The target was the minor capsid protein from the Terrabacteria group: MMPIPRRLLRQACTVRVPRDSFYRGEYEEPVTIGRVCYEPASSIGGTANSGGSPHQEQNPVRGTLFIDPRASEGAFEVPAGSLVKVDGMETEAVVRECAAIMCGGRVHHWEVVLK

The starting nanobody, numbered sequentially rather than by an antibody scheme, was: EVKLVESGGGLVQPGGSLRLSCAASGFIDGINTMAWYRQTPGKQRDLVADIDSDGDTDYGDSVKGRFTISRDNTKNTVYLQMNSLKPEDTAVYYCTAGVKRRGRGGRPYLSWGQGTQVTVSS

All structures and outcomes here were computed from models of the binding interface, not measured.

## Mutant 1: G98N, R101L

Substituting G98N and R101L in the nanobody's CDR3 was predicted to impair binding. Neither this mutant nor the starting design could be placed reliably on the target, so contacts offered no explanation. The start remained the baseline.

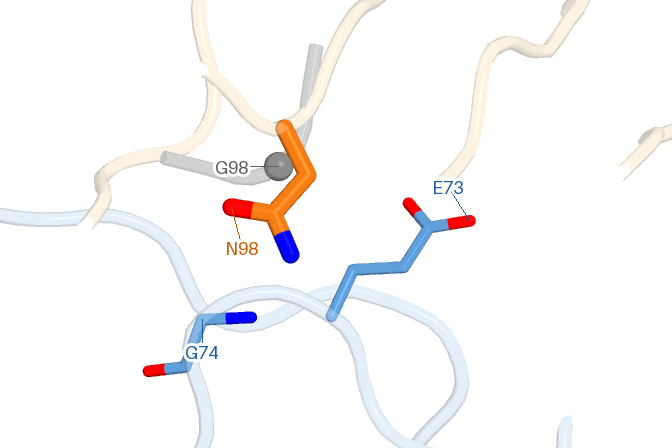
G98N beside target E73 and G74, with the old side chain gray, the new one orange and target residues blue. Dashes in these pictures mark polar contacts in a single prediction; the text goes by what most predictions agree on, which may be fewer bonds.

## Mutant 2: G98D

G98D alone was predicted to improve binding and became the baseline. The nanobody now took a defined position, with D98 resting against target E73 and hydrogen-bonding to the backbone of G74. That bond may have helped anchor CDR3.

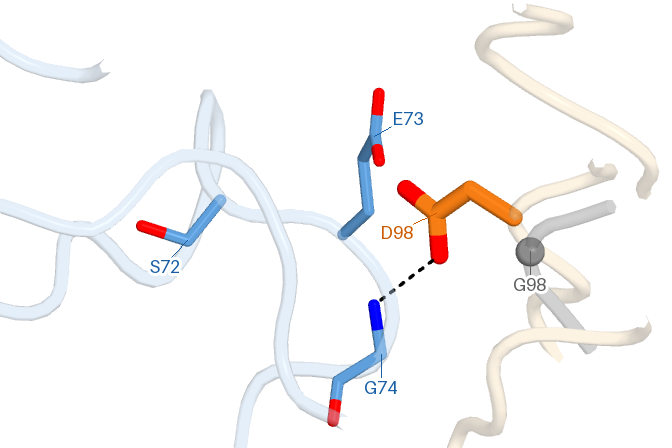
G98D beside target S72, E73 and G74.

## Mutant 3: D98S, R102S, P108S

With D98S, R102S and P108S in CDR3, the modelled interaction got far weaker. D98 had engaged target E73 and G74, P108 had grazed G74 and A75, and R102 had no lasting contact. The mutant lacked a reliable binding mode, leaving the cause unresolved.

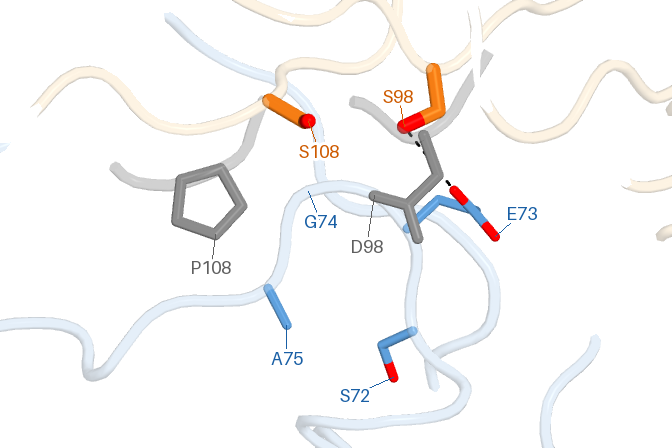
D98S and P108S near target S72 through A75.

## Mutant 4: D98Y, R101V

The nanobody carrying D98Y and R101V was predicted to bind far worse. Its placement became uncertain. Since R101 had no steady partner, the likelier cause was a bulky ring replacing the aspartate bonded to target G74.

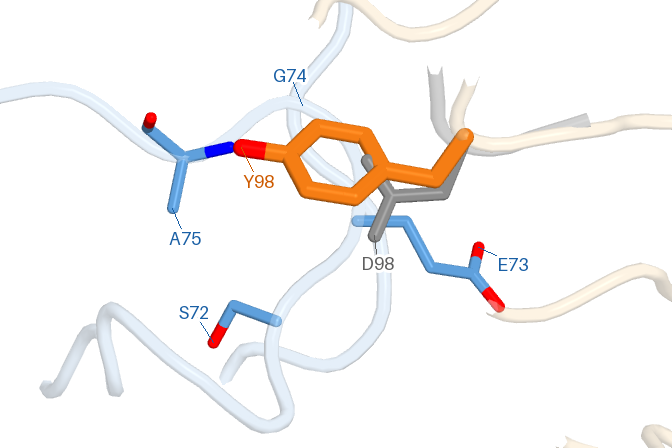
D98Y laid onto the baseline pose, near target S72 through A75.

## Mutant 5: D98Y, P108S

Pairing D98Y with P108S was also predicted to impair binding severely. Again no dependable complex emerged. The shared tyrosine suggested crowding near target E73 and G74, though it was never tested alone.

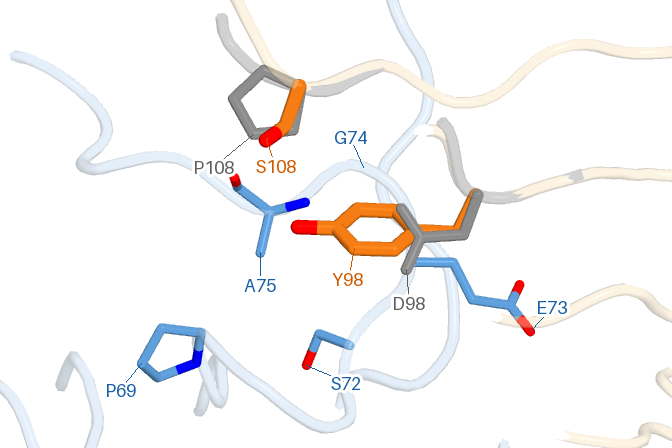
D98Y and P108S laid onto the baseline pose, near target P69 and S72 through A75.

## Mutant 6: T57S, D58L

In CDR2, T57S and D58L greatly weakened the modelled interaction. T57 had made no consistent contact, but D58 had formed salt bridges with target R10 and R35. Leucine cannot make those, which may explain why the nanobody lost its defined position.

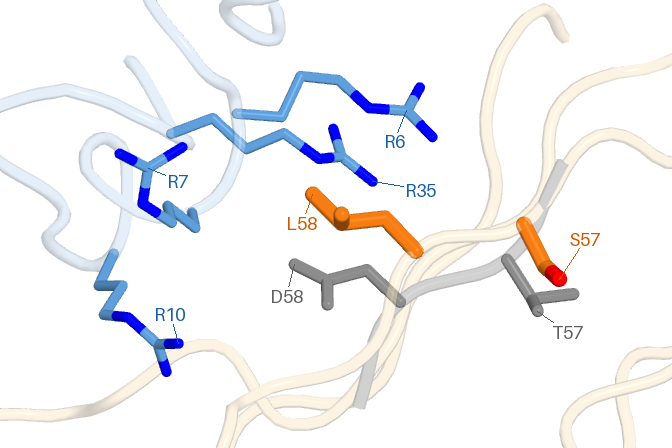
D58L and T57S near target R6, R7, R10 and R35.

## Mutant 7: D98S

On its own, D98S was predicted to impair binding. Serine hydrogen-bonded to target E73 instead of the G74 backbone. Nanobody T33 also gained contact with E73 while Y37 and L110 lost theirs, suggesting a less favorable seating. The loss was milder than in mutant 3, implicating R102S, P108S or both there.

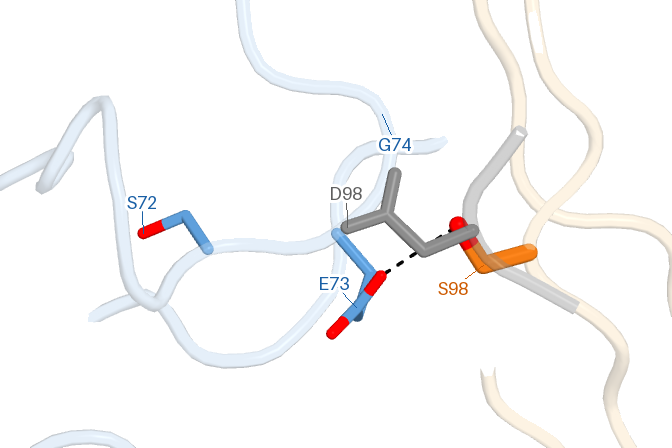
D98S beside target S72, E73 and G74.

## Mutant 8: T57W, D58W, P108L

The mutant with T57W, D58W and P108L was predicted to bind far worse. It had no trustworthy placement. Losing D58's salt bridges to target R10 and R35 could have contributed, as could the bulk of adjacent tryptophans or the missing proline.

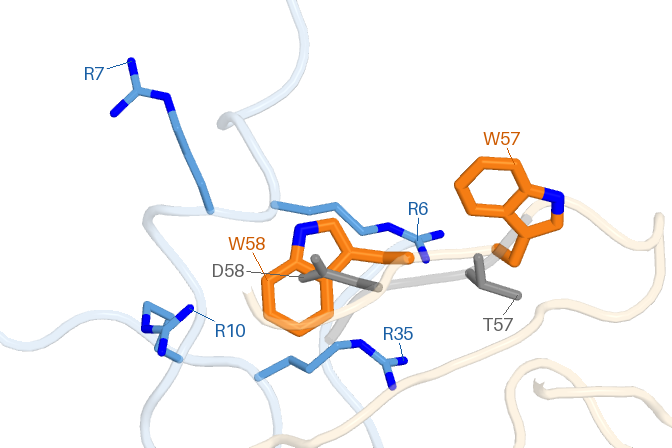
D58W and T57W near target R6, R7, R10 and R35.

## Mutant 9: D54E, D98G, R101V

Combining D54E in CDR2 with D98G and R101V in CDR3 strengthened the modelled interaction, and all three were carried forward. Where D54 had no steady contact, the longer E54 reached target R70 for a salt bridge. G98 only brushed target E73 and G74, and V101 found no stable partner.

The nanobody also shifted. Its N32 gained hydrogen bonds to the target backbone at P69, S72 and G74, and its D50 escaped the like charge of target E73, although framework contacts with target D87 were lost. Because G98 merely restored the starting residue, the advance over the start lay with D54E, R101V or both.

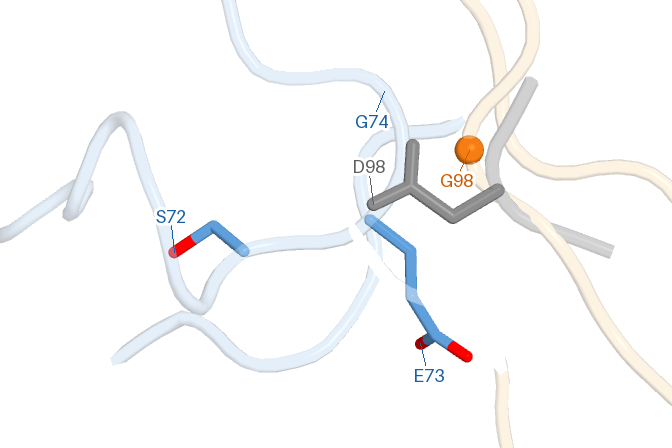
D98G beside target S72, E73 and G74.

## Mutant 10: D50S, Y109R

D50S in CDR2 with Y109R in CDR3 was predicted to impair binding sharply. D50's salt bridges to target R6 and R35 gave way to a serine hydrogen bond with R35, and nanobody N32 lost its bond to target P69. R109 still lay against target V31, as tyrosine had, so the lost acid seemed the likelier cause.

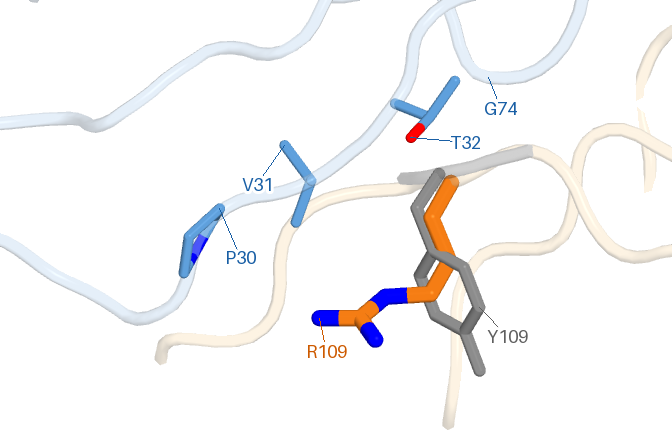
Y109R near target P30, V31, T32 and G74.

## Mutant 11: D52T, D58Y

With D52T and D58Y in CDR2, the nanobody was predicted to bind far better and became the baseline. D58 had touched target R6, whereas Y58 lay against both R6 and R7. T52 stayed against target R70 but gave up D52's salt bridges to R6 and R70, and nanobody E54 and D56 lost their bridges to R70 too.

An aromatic ring can lie well along arginine side chains, and thinning a crowded cluster of acids may have eased repulsion within CDR2. Neither substitution was isolated, so the credit could not be divided.

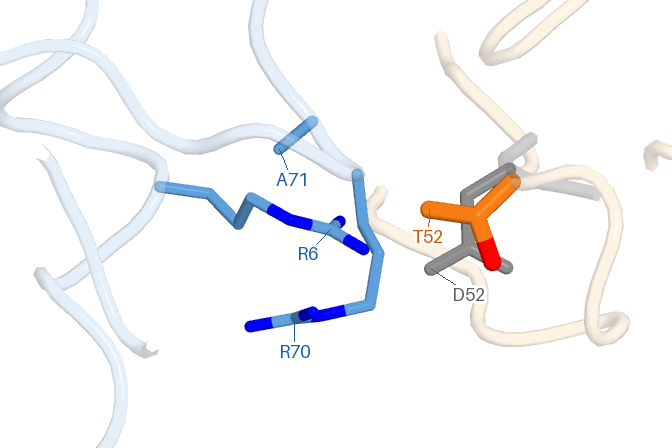
D52T beside target R6, R70 and A71.

## Mutant 12: Y58M

Y58M weakened the modelled interaction. Methionine still touched target R6 and R7, so the contacts alone did not explain the drop. A flat, rigid ring presumably suited those arginines better than a flexible chain.

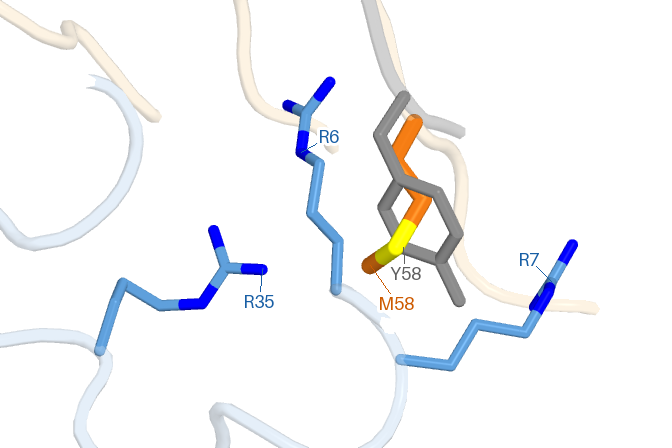
Y58M near target R6, R7 and R35.

## Mutant 13: P108T

The single CDR3 substitution P108T was predicted to impair binding greatly. Proline had nestled against target G74 and F76, and with threonine no convincing complex formed. The ring probably supplied both a nonpolar surface and a restraint on the loop.

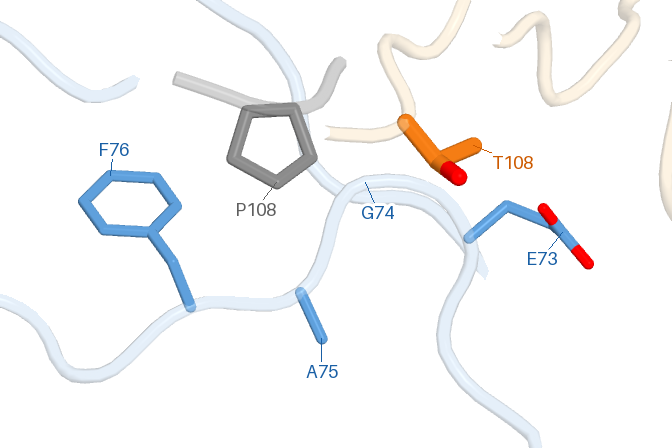
P108T near target E73 through F76.

## Mutant 14: N32S

After N32S in CDR1, the modelled interaction got far weaker. Asparagine had hydrogen-bonded to the target backbone at P69, S72 and G74, while serine only skimmed that loop. Nanobody T52 also lost contact with target R70. Serine likely lacked the reach and bonding capacity of the amide.

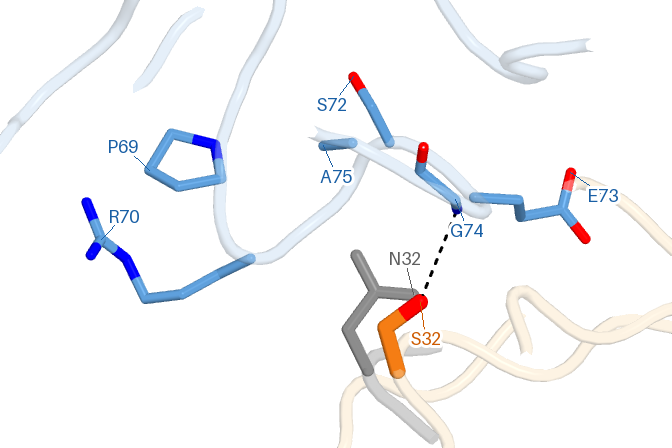
N32S near target P69, R70 and S72 through A75.

## Mutant 15: T96R, G98L, L110A

The CDR3 mutant with T96R, G98L and L110A was predicted to bind much worse. T96 had hydrogen-bonded to target E73, and L110 had leaned on target T32 and E73 while pairing backbones with T32. Added bulk at 96 and 98, or lost bulk at 110, could each explain why no reliable placement remained.

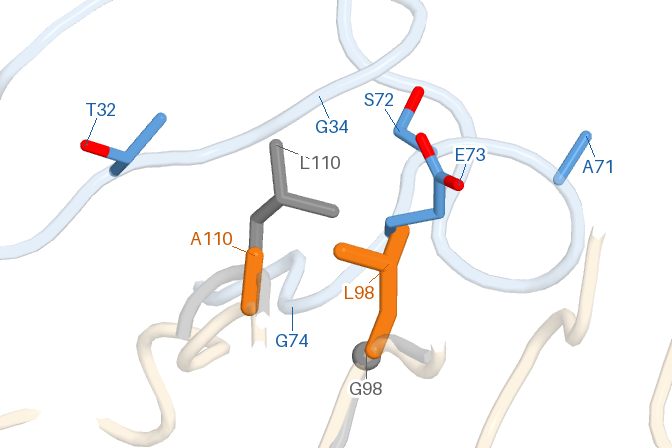
L110A and G98L laid onto the baseline pose, near target T32, G34 and A71 through G74.

## Mutant 16: T33S, Y58W, G98A

Together, T33S, Y58W and G98A were predicted to impair binding heavily. The binding mode became uncertain. T33 in CDR1 had bonded to the target's R70 backbone and fitted against A71 and E73. Removing its methyl group may have loosened that fit, though the larger residues at 58 and 98 were also suspects.

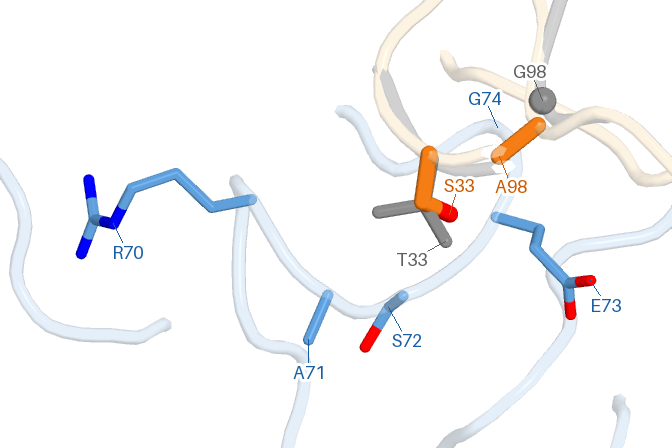
T33S and G98A laid onto the baseline pose, near target R70 through G74.

## Mutant 17: E54D, Y58D, G98T

E54D, Y58D and G98T left the modelled interaction far weaker. They shortened the acid now paired with target R106, removed the ring beside target R6 and R7, and added a branched side chain near target E73. Without a well-defined complex, these effects could not be separated.

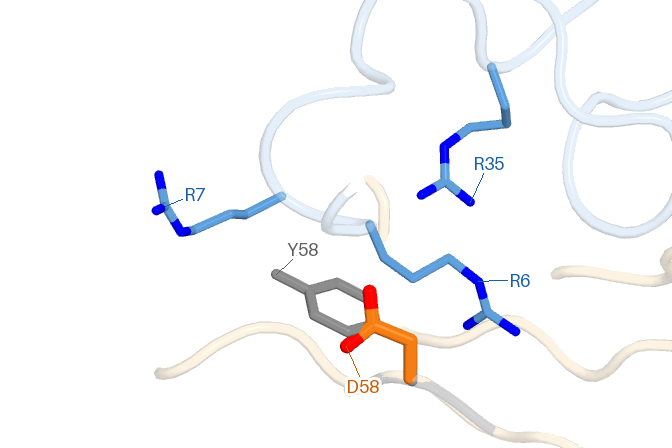
Y58D laid onto the baseline pose, near target R6, R7 and R35.

## Mutant 18: E54S, Y109H

With E54S and Y109H, predicted binding was essentially unchanged, and the baseline was retained. Histidine kept tyrosine's contact with target V31. E54's salt bridge to target R106 and nanobody Y37's hydrogen bond to target E73 both disappeared, suggesting that neither was essential here.

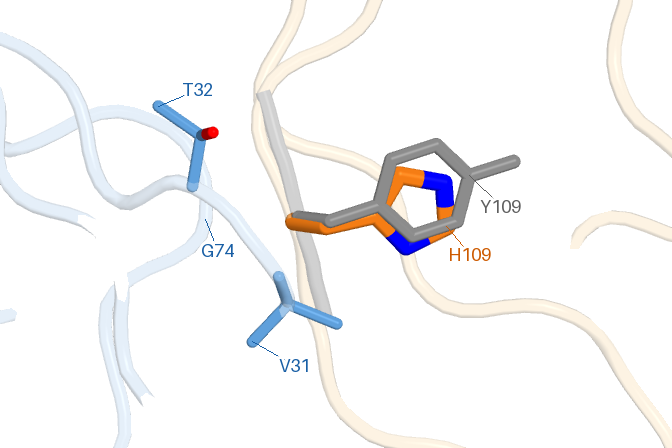
Y109H near target V31, T32 and G74.

## What the predictions favor

The best design was mutant 11, which carried D52T, D54E, D58Y and R101V and was predicted to bind far better than the start: EVKLVESGGGLVQPGGSLRLSCAASGFIDGINTMAWYRQTPGKQRDLVADITSEGDTYYGDSVKGRFTISRDNTKNTVYLQMNSLKPEDTAVYYCTAGVKVRGRGGRPYLSWGQGTQVTVSS

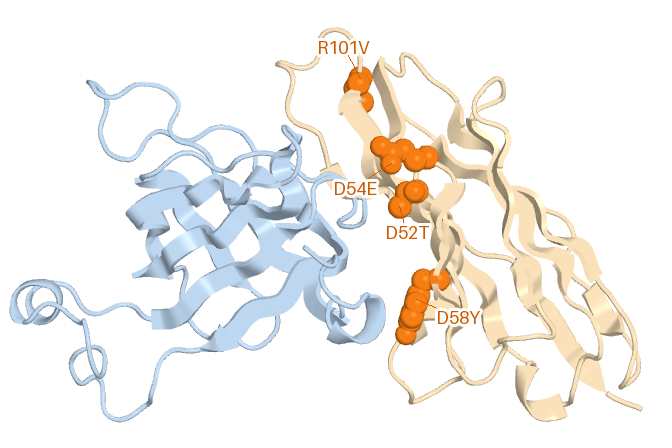
The final complex, with the target pale blue, the nanobody pale orange and side chains differing from the start as orange spheres.

The predictions favored a close fit around the target's P69 to F76 loop. Single substitutions made the clearest case for asparagine at nanobody position 32, bonding to the loop's backbone, and proline at 108, against G74 and F76. Nanobody T33, T96 and L110 gathered around target E73, although they were only tested alongside other changes.

Facing the target's arginines, the models preferred a mixture of charge and surface contact: an acid at 50 for R6 and R35, tyrosine at 58 for R6 and R7, and a small neutral threonine at 52 beside R70. More salt bridges did not always mean better predicted binding, and positions 54 and 109 tolerated serine and histidine together.

The predictions argued against shortening N32, replacing P108 or trading Y58's ring for a flexible chain and, less certainly, against neutralizing D50. At position 98, aspartate helped in the starting background and glycine served in the final one, while every mutant with a bulky residue there was predicted to bind far worse.